User: The target is a methyltransferase from Actinomycetes: MTTPPHRTRLTFHGPLSETRADALVRRLTRHRPSTVLDIGCGSGELMLRVLAAAPGATGTGVDLDAGDLARGRKAAEERGLASRVRFVEESATGTTRGPAGLVLCVGSSQALGDRLPEALAELRRLVTDHGRVLLGEGFWERTPTPDELSRMWPDAAATDHPDLATLIGMAVDAGFRPEWTETASLDEWEAFESGYLADTEVWLAAHPRHPLAEETRQRVDRHRARWLTYRGVLGLAYLTLVPTA

The starting minibinder is: MSKEEFRKVRRVLYRHFGFLLDVPEELVEAVEALSDDPRFKEWLRRGARVNGRNLSAASVQLIVDEIKAELAKD

Computed backbone of the complex, before any changes:
Amino acid sequence: MTTPPHRTRLTFHGPLSETRADALVRRLTRHRPSTVLDIGCGSGELMLRVLAAAPGATGTGVDLDAGDLARGRKAAEERGLASRVRFVEESATGTTRGPAGLVLCVGSSQALGDRLPEALAELRRLVTDHGRVLLGEGFWERTPTPDELSRMWPDAAATDHPDLATLIGMAVDAGFRPEWTETASLDEWEAFESGYLADTEVWLAAHPRHPLAEETRQRVDRHRARWLTYRGVLGLAYLTLVPTA
Amino acid sequence: MSKEEFRKVRRVLYRHFGFLLDVPEELVEAVEALSDDPRFKEWLRRGARVNGRNLSAASVQLIVDEIKAELAKD
Repeated sequence: MTTPPHRTRLTFHGPLSETRADALVRRLTRHRPSTVLDIGCGSGELMLRVLAAAPGATGTGVDLDAGDLARGRKAAEERGLASRVRFVEESATGTTRGPAGLVLCVGSSQALGDRLPEALAELRRLVTDHGRVLLGEGFWERTPTPDELSRMWPDAAATDHPDLATLIGMAVDAGFRPEWTETASLDEWEAFESGYLADTEVWLAAHPRHPLAEETRQRVDRHRARWLTYRGVLGLAYLTLVPTA
Repeated sequence: MSKEEFRKVRRVLYRHFGFLLDVPEELVEAVEALSDDPRFKEWLRRGARVNGRNLSAASVQLIVDEIKAELAKD
């Protein structure tokens, strides 16, 4: 029996290209971190690449997704990194991990605080002096209209995200200097959302009369409609942040 | 459930999964069971993404307990 797939074609669970990932790894390892903490690490792909490029560094990834953590441990073994990394199934809220020379927090600041200033204060506590934080954080490329908000998530509001200038200002106010500012491209968003749905879309094309096809089609169509509403409106910033003294 | 209570549930789920983009189905099932309100069930399912089962039972219970604690606040 062929059921709808539960997997994606994603290496990263976000709008992040191989080219940008390589550039981020080079920038982040230039400062020779000895310890890495990955908040909301998932399968830890970016952390593992940092460790591979920073001999001798050790890493800790925290996440609640046991399946992702298992995949991360397997990837670490396959890459010869198992002795230098641990994956911990736990909530990042109130974490006692760290401080670390490099903190990765990509799409996961909400685990550290209900509001962005609180999350940034935690990131400041979690990074050592002379260290770095990579923050992947949502922002509005422009203010969404009420109609656009109504078609995103339930209760979506313009106050859910700052614009880019405000986001960077909040990081500065929290005791950081932005060493590098990048934002995900439309191509990266397209690869993310397409890679998320691709196997399910192929399955739907091949199984139009399967008992689960109608429900699956409705979920996939809602997911795609939401993306096509926020396309070009919701951004993801990749900020390389330096703690100030 | 009131609009305020929906926001409390959304806040806890957002804390762990961001924009409700990857909420695992076993958690959706457990959270959905917290209320018989059909508006809550529709609201929750509309926010959930296609996802496999990935959370341990302990992790599901942790998040459900956080939701219950948040809903108990005035």

Where does it sit?

Expert: It spans a site of helices, loops and strands. The target offers acidic residues such as E89, D114, D160 and E193, along with nonpolar surfaces at L64, W153, Y196 and L234. All structures and binding effects here are inferred by computation, not observed. Each step is compared with the best design so far.

User: Binder H16, in helix 1, rests against target L64. Is predicted binding better after H16→D, or not?

Expert: Not. It's much worse, and no reliable pose emerges. A short, charged aspartate is probably a poor substitute for a ring lying against leucine. The starting design stays.

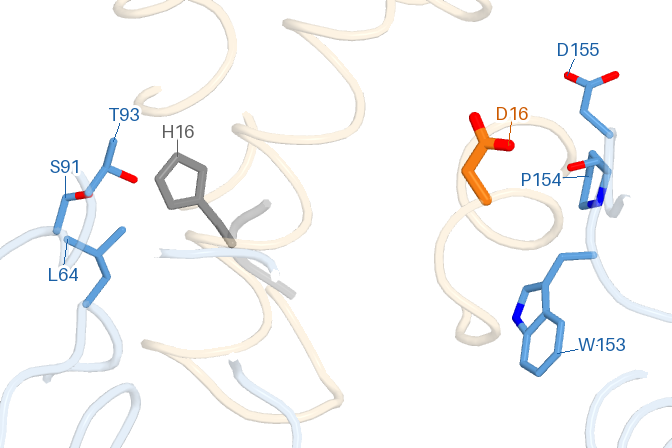
H16→D laid onto the earlier pose near target L64, S91 and T93, with the old side chain gray, the new one orange and target residues blue. Only one of the repeated predictions is pictured each time, with dashes for its possible hydrogen bonds; a bond that most other predictions lack is treated as absent in the text.

User: Binder R11 in helix 1 grazes target D114, and I63 in helix 4 packs against target L64. Does R11→H + I63→W leave predicted binding intact?

Expert: No, it impairs binding, and the binder's placement becomes uncertain. Tryptophan may be too bulky beside L64, or the lost positive charge may matter. The pair can't be separated, and neither is kept.

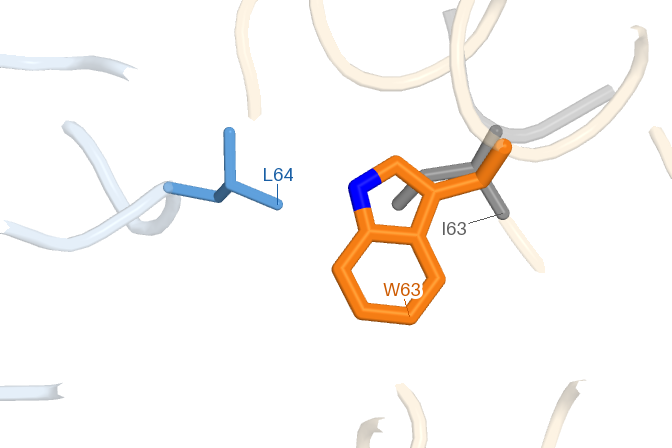
I63→W beside target L64.

User: Binder R15 forms a salt bridge with target D114 and a backbone hydrogen bond with A111. Loop residue F19 touches target H161 and L234, and its backbone bonds to W153. Which way does R15→Y + F19→Y move predicted binding?

Expert: Downward, so both are dropped. Y15 hydrogen-bonds to target D114 without the charge pairing, while Y19 lies against target G138, L234 and L236. Losing the salt bridge or bringing a hydroxyl among leucines could each be responsible.

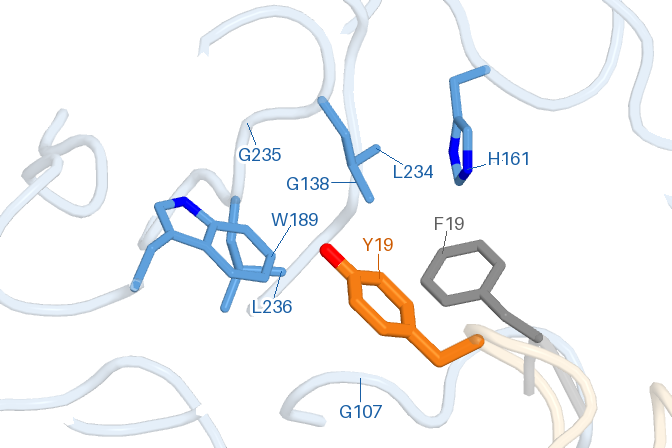
F19→Y among target residues including G138, H161, L234 and L236.

User: What is your best estimate for F19→L alone, at that same H161 and L234 patch: does it strengthen, weaken or preserve binding?

Expert: Preserves it, by this estimate. Leucine packs against target W153, H161 and L234, suggesting that a nonpolar side chain serves here without being aromatic. With no clear gain, F19 stays.

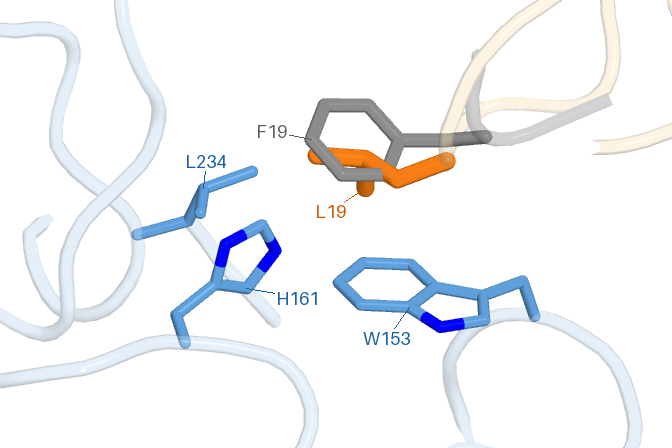
F19→L with target W153, H161 and L234.

User: Binder S59, in helix 4, hydrogen-bonds to target E89. Is binding expected to be better after S59→L?

Expert: No, far worse, with no dependable pose. Leucine cannot make that bond and would put a larger, greasy group beside a carboxylate, which may explain it. Serine is retained.

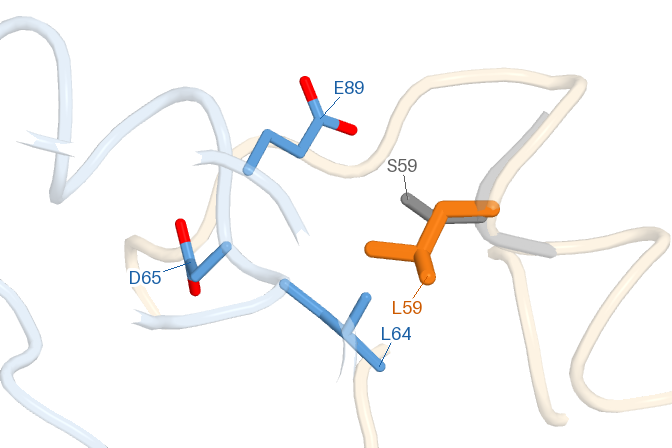
S59→L laid onto the earlier pose near target L64, D65 and E89.

User: Binder R46, in helix 3, only brushes target P154, R222 and R226. Does R46→H leave modelled binding intact?

Expert: Yes, and it improves it. Histidine packs against target P154 and R222, and binder V50 gains contact with target Y196, though binder Y14 and W43 each lose an interaction. Removing a positive charge near two target arginines plausibly eases repulsion. This becomes the best design so far.

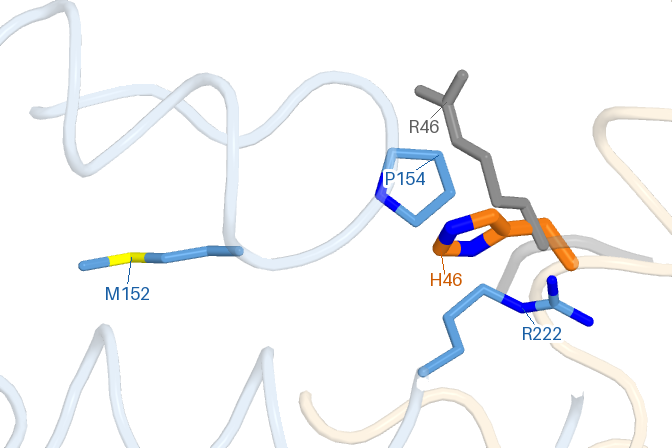
R46→H near target M152, P154 and R222.

User: Binder loop residue D22 hydrogen-bonds to target Y196. For D22→F, what is the direction of any predicted change?

Expert: Upward: binding improves, and F22 is carried forward with H46. The ring settles against target L10, H13, F192 and Y196, a largely aromatic patch that likely rewards burial more than one hydrogen bond. The pose also shifts: binder R7 now engages target D155 and D160, while H46 leaves target P154.

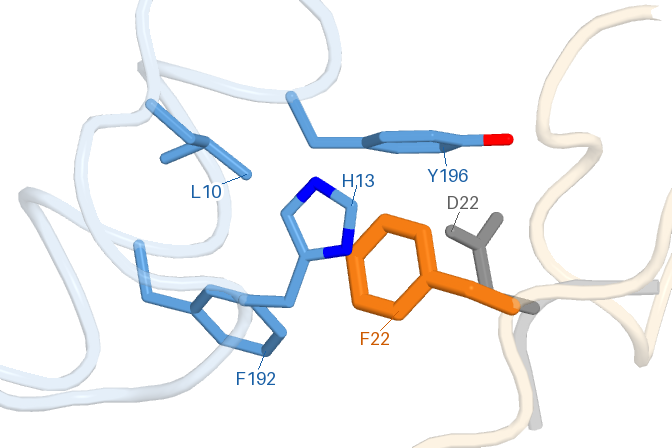
D22→F with target L10, H13, F192 and Y196, the old binder laid onto the new pose.

User: Binder loop residue R49 now lies along target F192, Y196 and H223, pairs with E193 and hydrogen-bonds to Y230. Would you estimate that R49→E strengthens, weakens or preserves binding?

Expert: Weakens, by this estimate. Glutamate only skims target Y196 and R219, and the binder moves, losing its R7 contacts. Arginine probably fits because it can both lie on rings and neutralize E193, which glutamate would repel. R49 stays.

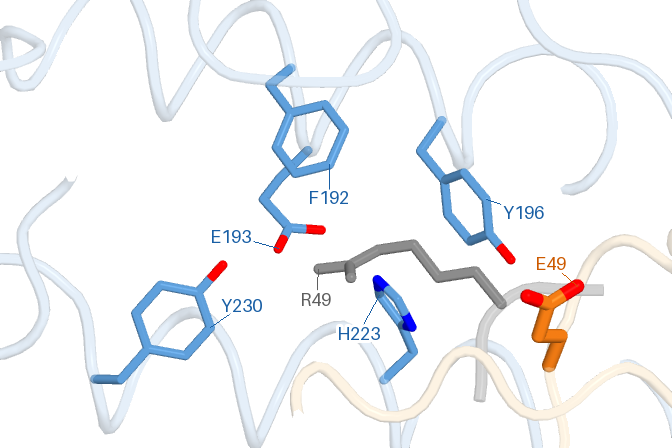
R49→E near target F192, E193, Y196, H223 and Y230.

User: Binder loop residue G18 lightly touches target G107, and E42 in helix 3 forms a salt bridge with target R222. Is predicted binding better after G18→F + E42→F?

Expert: It's worse, and neither is adopted. F18 reaches target G40 and S108, and F42 still touches R222 but cannot pair with its charge. Binder R7 also loses its bonds to target D155 and D160. Either a disturbed loop or the missing salt bridges could be the cause.

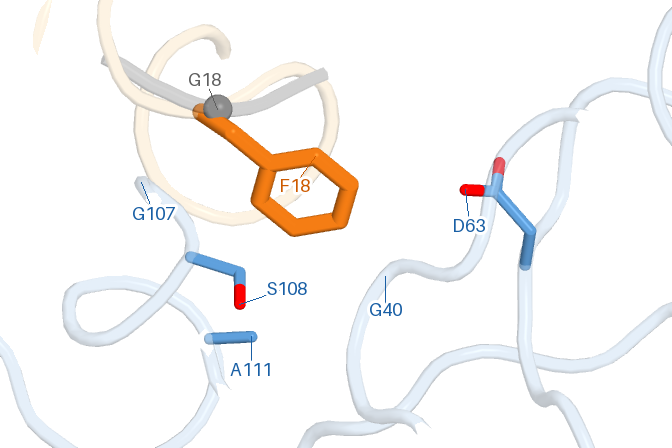
G18→F near target G40, G107 and S108.

User: Binder F22 occupies the aromatic patch, and loop residue N51 hydrogen-bonds to target D65. Does F22→D + N51→T leave predicted binding intact?

Expert: No, it impairs it, so the pair is set aside. D22 contacts only target Y196, T51 no longer bonds to D65, and the shifted pose loses the R7 contacts. This agrees with the earlier gain from phenylalanine, although T51 may contribute.

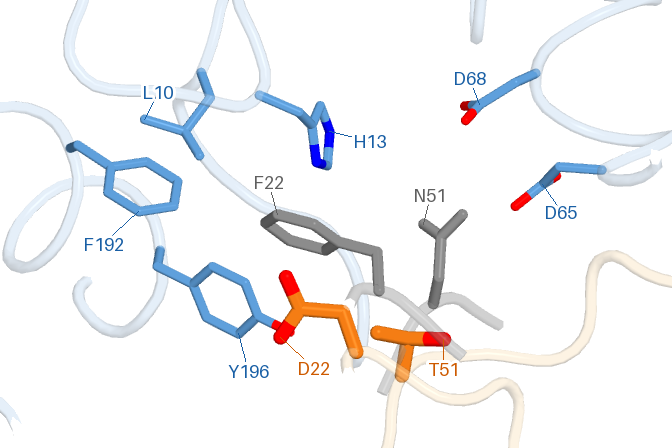
F22→D + N51→T near target L10, H13, D65, D68, F192 and Y196.

User: Binder H16 still rests on target L64. Which way does H16→D move predicted binding in the current design?

Expert: Sharply downward, again without a trustworthy pose. The same result in two backgrounds supports the idea that this spot dislikes a small, negative side chain. H16 remains.

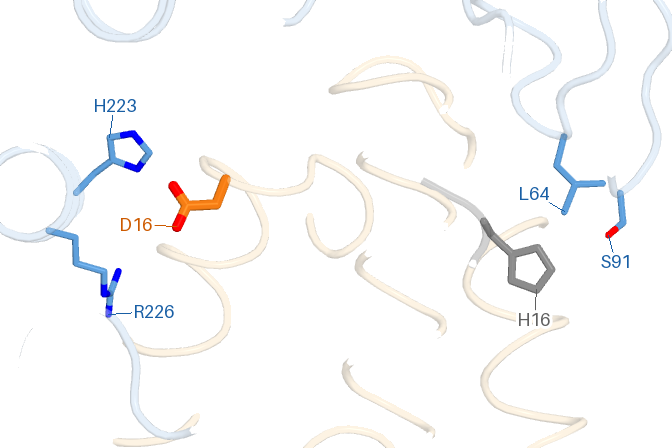
H16→D laid onto the earlier pose, with target L64, S91, H223 and R226.

User: What is your estimate for G18→T alone, where the binder's glycine just meets target G107?

Expert: It greatly weakens binding, by this estimate. Threonine packs on G107 and bonds to its backbone, but the binder shifts and R7 loses its partners. Size alone is no explanation, since the variant containing phenylalanine suffered less. The loop may need a backbone shape that glycine allows and branched threonine resists, so G18 stays.

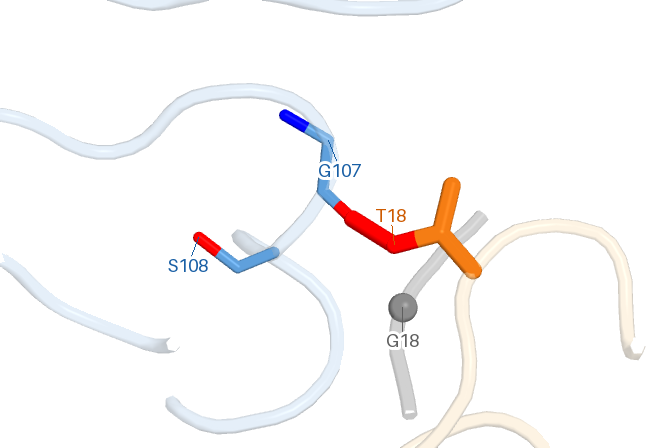
G18→T beside target G107 and S108.

User: Binder G47, in helix 3, makes slight contact with target R226. Is modelled binding better after G47→W?

Expert: No, it's much worse, and the mutation is discarded. Tryptophan finds no lasting partner on the target. The pose changes, and although new salt bridges form elsewhere, the one from binder R7 to target D160 disappears. The large ring may not fit the original arrangement.

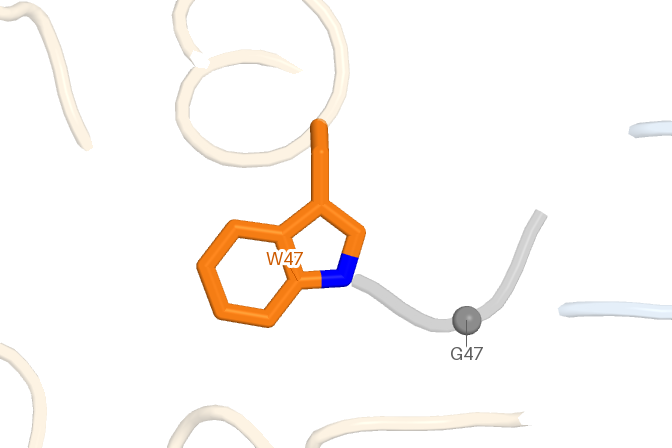
G47→W, the old binder laid onto the new pose, with no target residue close enough to draw.

User: Binder Y14, in helix 1, packs against target Q110, while R39 in helix 3 has no stable target contact. Does Y14→A + R39→E leave predicted binding intact?

Expert: Yes, and it improves it, making this the best design so far. Alanine still touches Q110, and E39 stays clear of the target. The contacts don't explain the gain, and neither mutation can be credited alone.

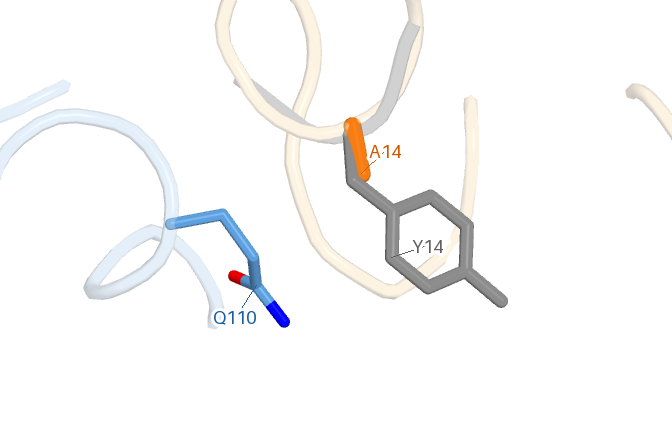
Y14→A beside target Q110.

User: Binder N51 now hydrogen-bonds to target D65 and D68. For N51→K, what is the direction of any predicted change?

Expert: No real change. Lysine forms salt bridges with both aspartates, but these may be worth about as much as the hydrogen bonds they replace, given the cost of shedding water from charges. N51 is kept.

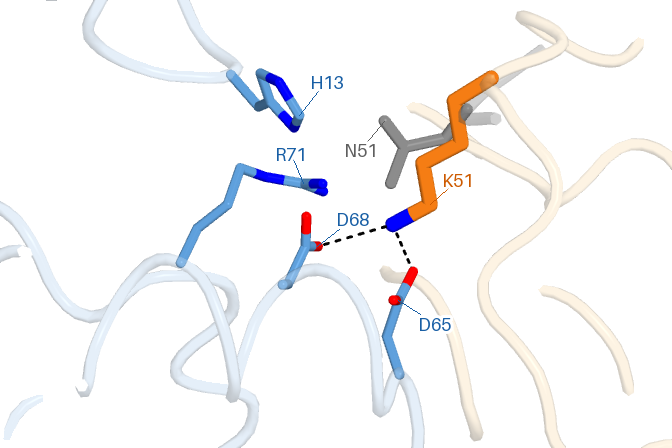
N51→K near target D65, D68 and R71.

User: Binder R15, in helix 1, still pairs with target D114. Would you estimate that R15→A strengthens, weakens or preserves binding?

Expert: Weakens, by this estimate. Alanine only grazes target Q110 and A111, and binder R11 also loses touch with D114. This single mutation points to the long, charged side chain being useful, so R15 stays.

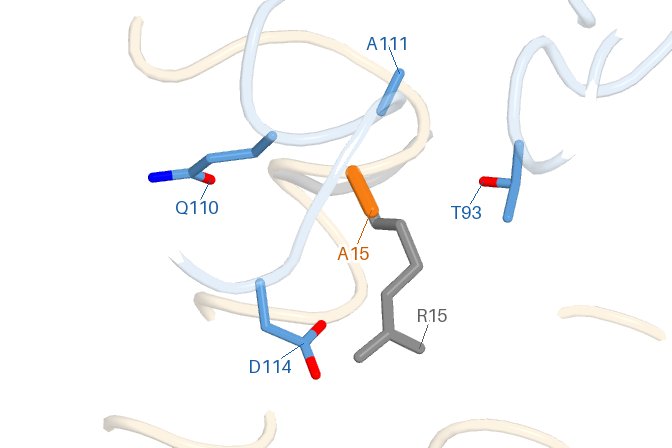
R15→A near target T93, Q110, A111 and D114.

User: Take that same R15 salt bridge, along with binder E25 in helix 2, which brushes target H6. Is predicted binding better after R15→H + E25→R?

Expert: No, it's worse, and neither is kept. H15 hydrogen-bonds to target T93 and the backbone of Q110, and R25 bonds to target H6. Like the other replacements of R15, this gives up the D114 salt bridge, a likely cause, though R25 may share the blame.

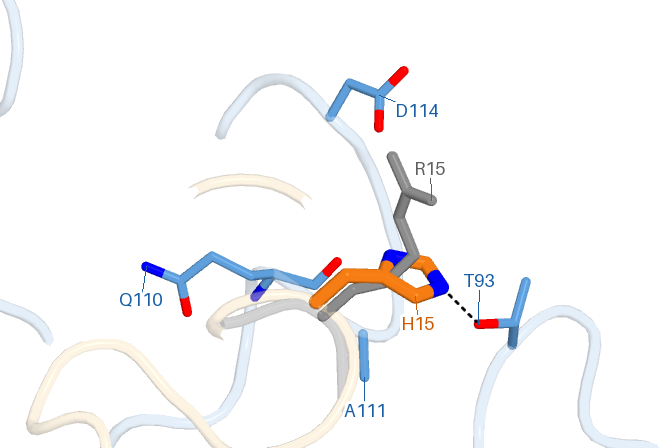
R15→H near target T93, Q110, A111 and D114.

User: Binder F22 packs against target L10, H13, F192 and Y196. Does F22→N leave expected binding intact?

Expert: No, it impairs binding. Asparagine trades that packing for a hydrogen bond to the backbone of target H13, and binder N51 loses its bonds to target D65 and D68. As with aspartate, a small polar group seems unable to cover the patch. F22 stays.

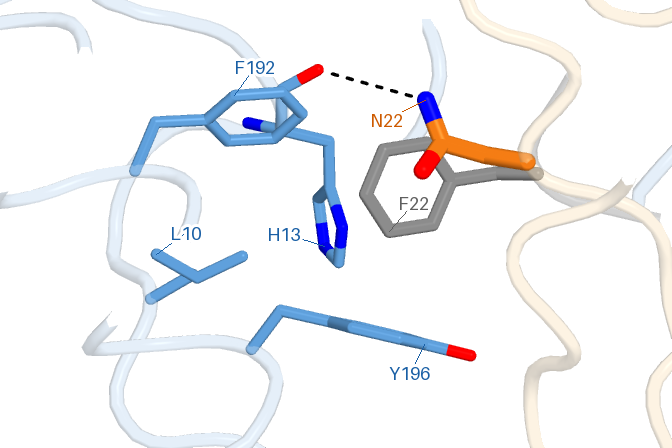
F22→N with target L10, H13, F192 and Y196.

User: Which design comes out best overall?

Expert: The one carrying Y14→A + D22→F + R39→E + R46→H. It is predicted to bind far better than the start, with a confidently modelled interface.

Its sequence is: MSKEEFRKVRRVLARHFGFLLFVPEELVEAVEALSDDPEFKEWLRHGARVNGRNLSAASVQLIVDEIKAELAKD

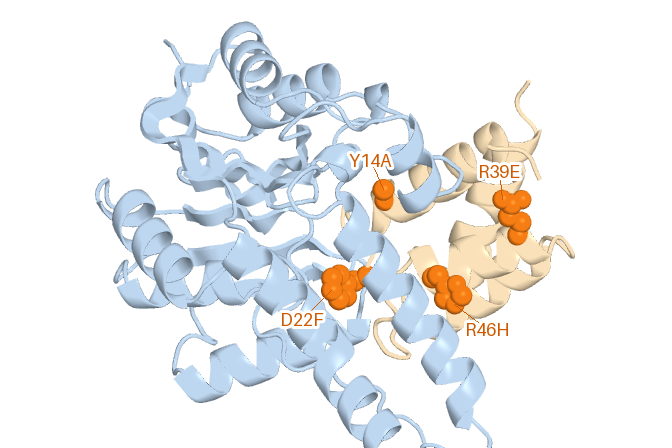
The final complex, with the target pale blue, the binder pale orange and side chains that differ from the start as orange spheres.

User: What does this target want from a binder?

Expert: The predictions favor nonpolar packing in the loop after helix 1: phenylalanine at binder position 22 against target L10, H13, F192 and Y196, and phenylalanine or leucine at 19 near target L234. They also favor arginine facing acids, with binder R15 at target D114 and R49 at target E193. Binder R7 and R10 pair with target D160 too, though neither is tested directly.

Near target R222, histidine is preferred to arginine at binder position 46. Asparagine or lysine at binder 51 serves target D65 and D68, and binder H16 is worth keeping against target L64. A14 and E39 are supported only together.

The predictions argue against aspartate at binder 16, small polar residues at 22, glutamate at 49, leucine in place of S59, and the replacements tried for glycines 18 and 47. A new contact is not enough if it comes at the expense of the surrounding interface.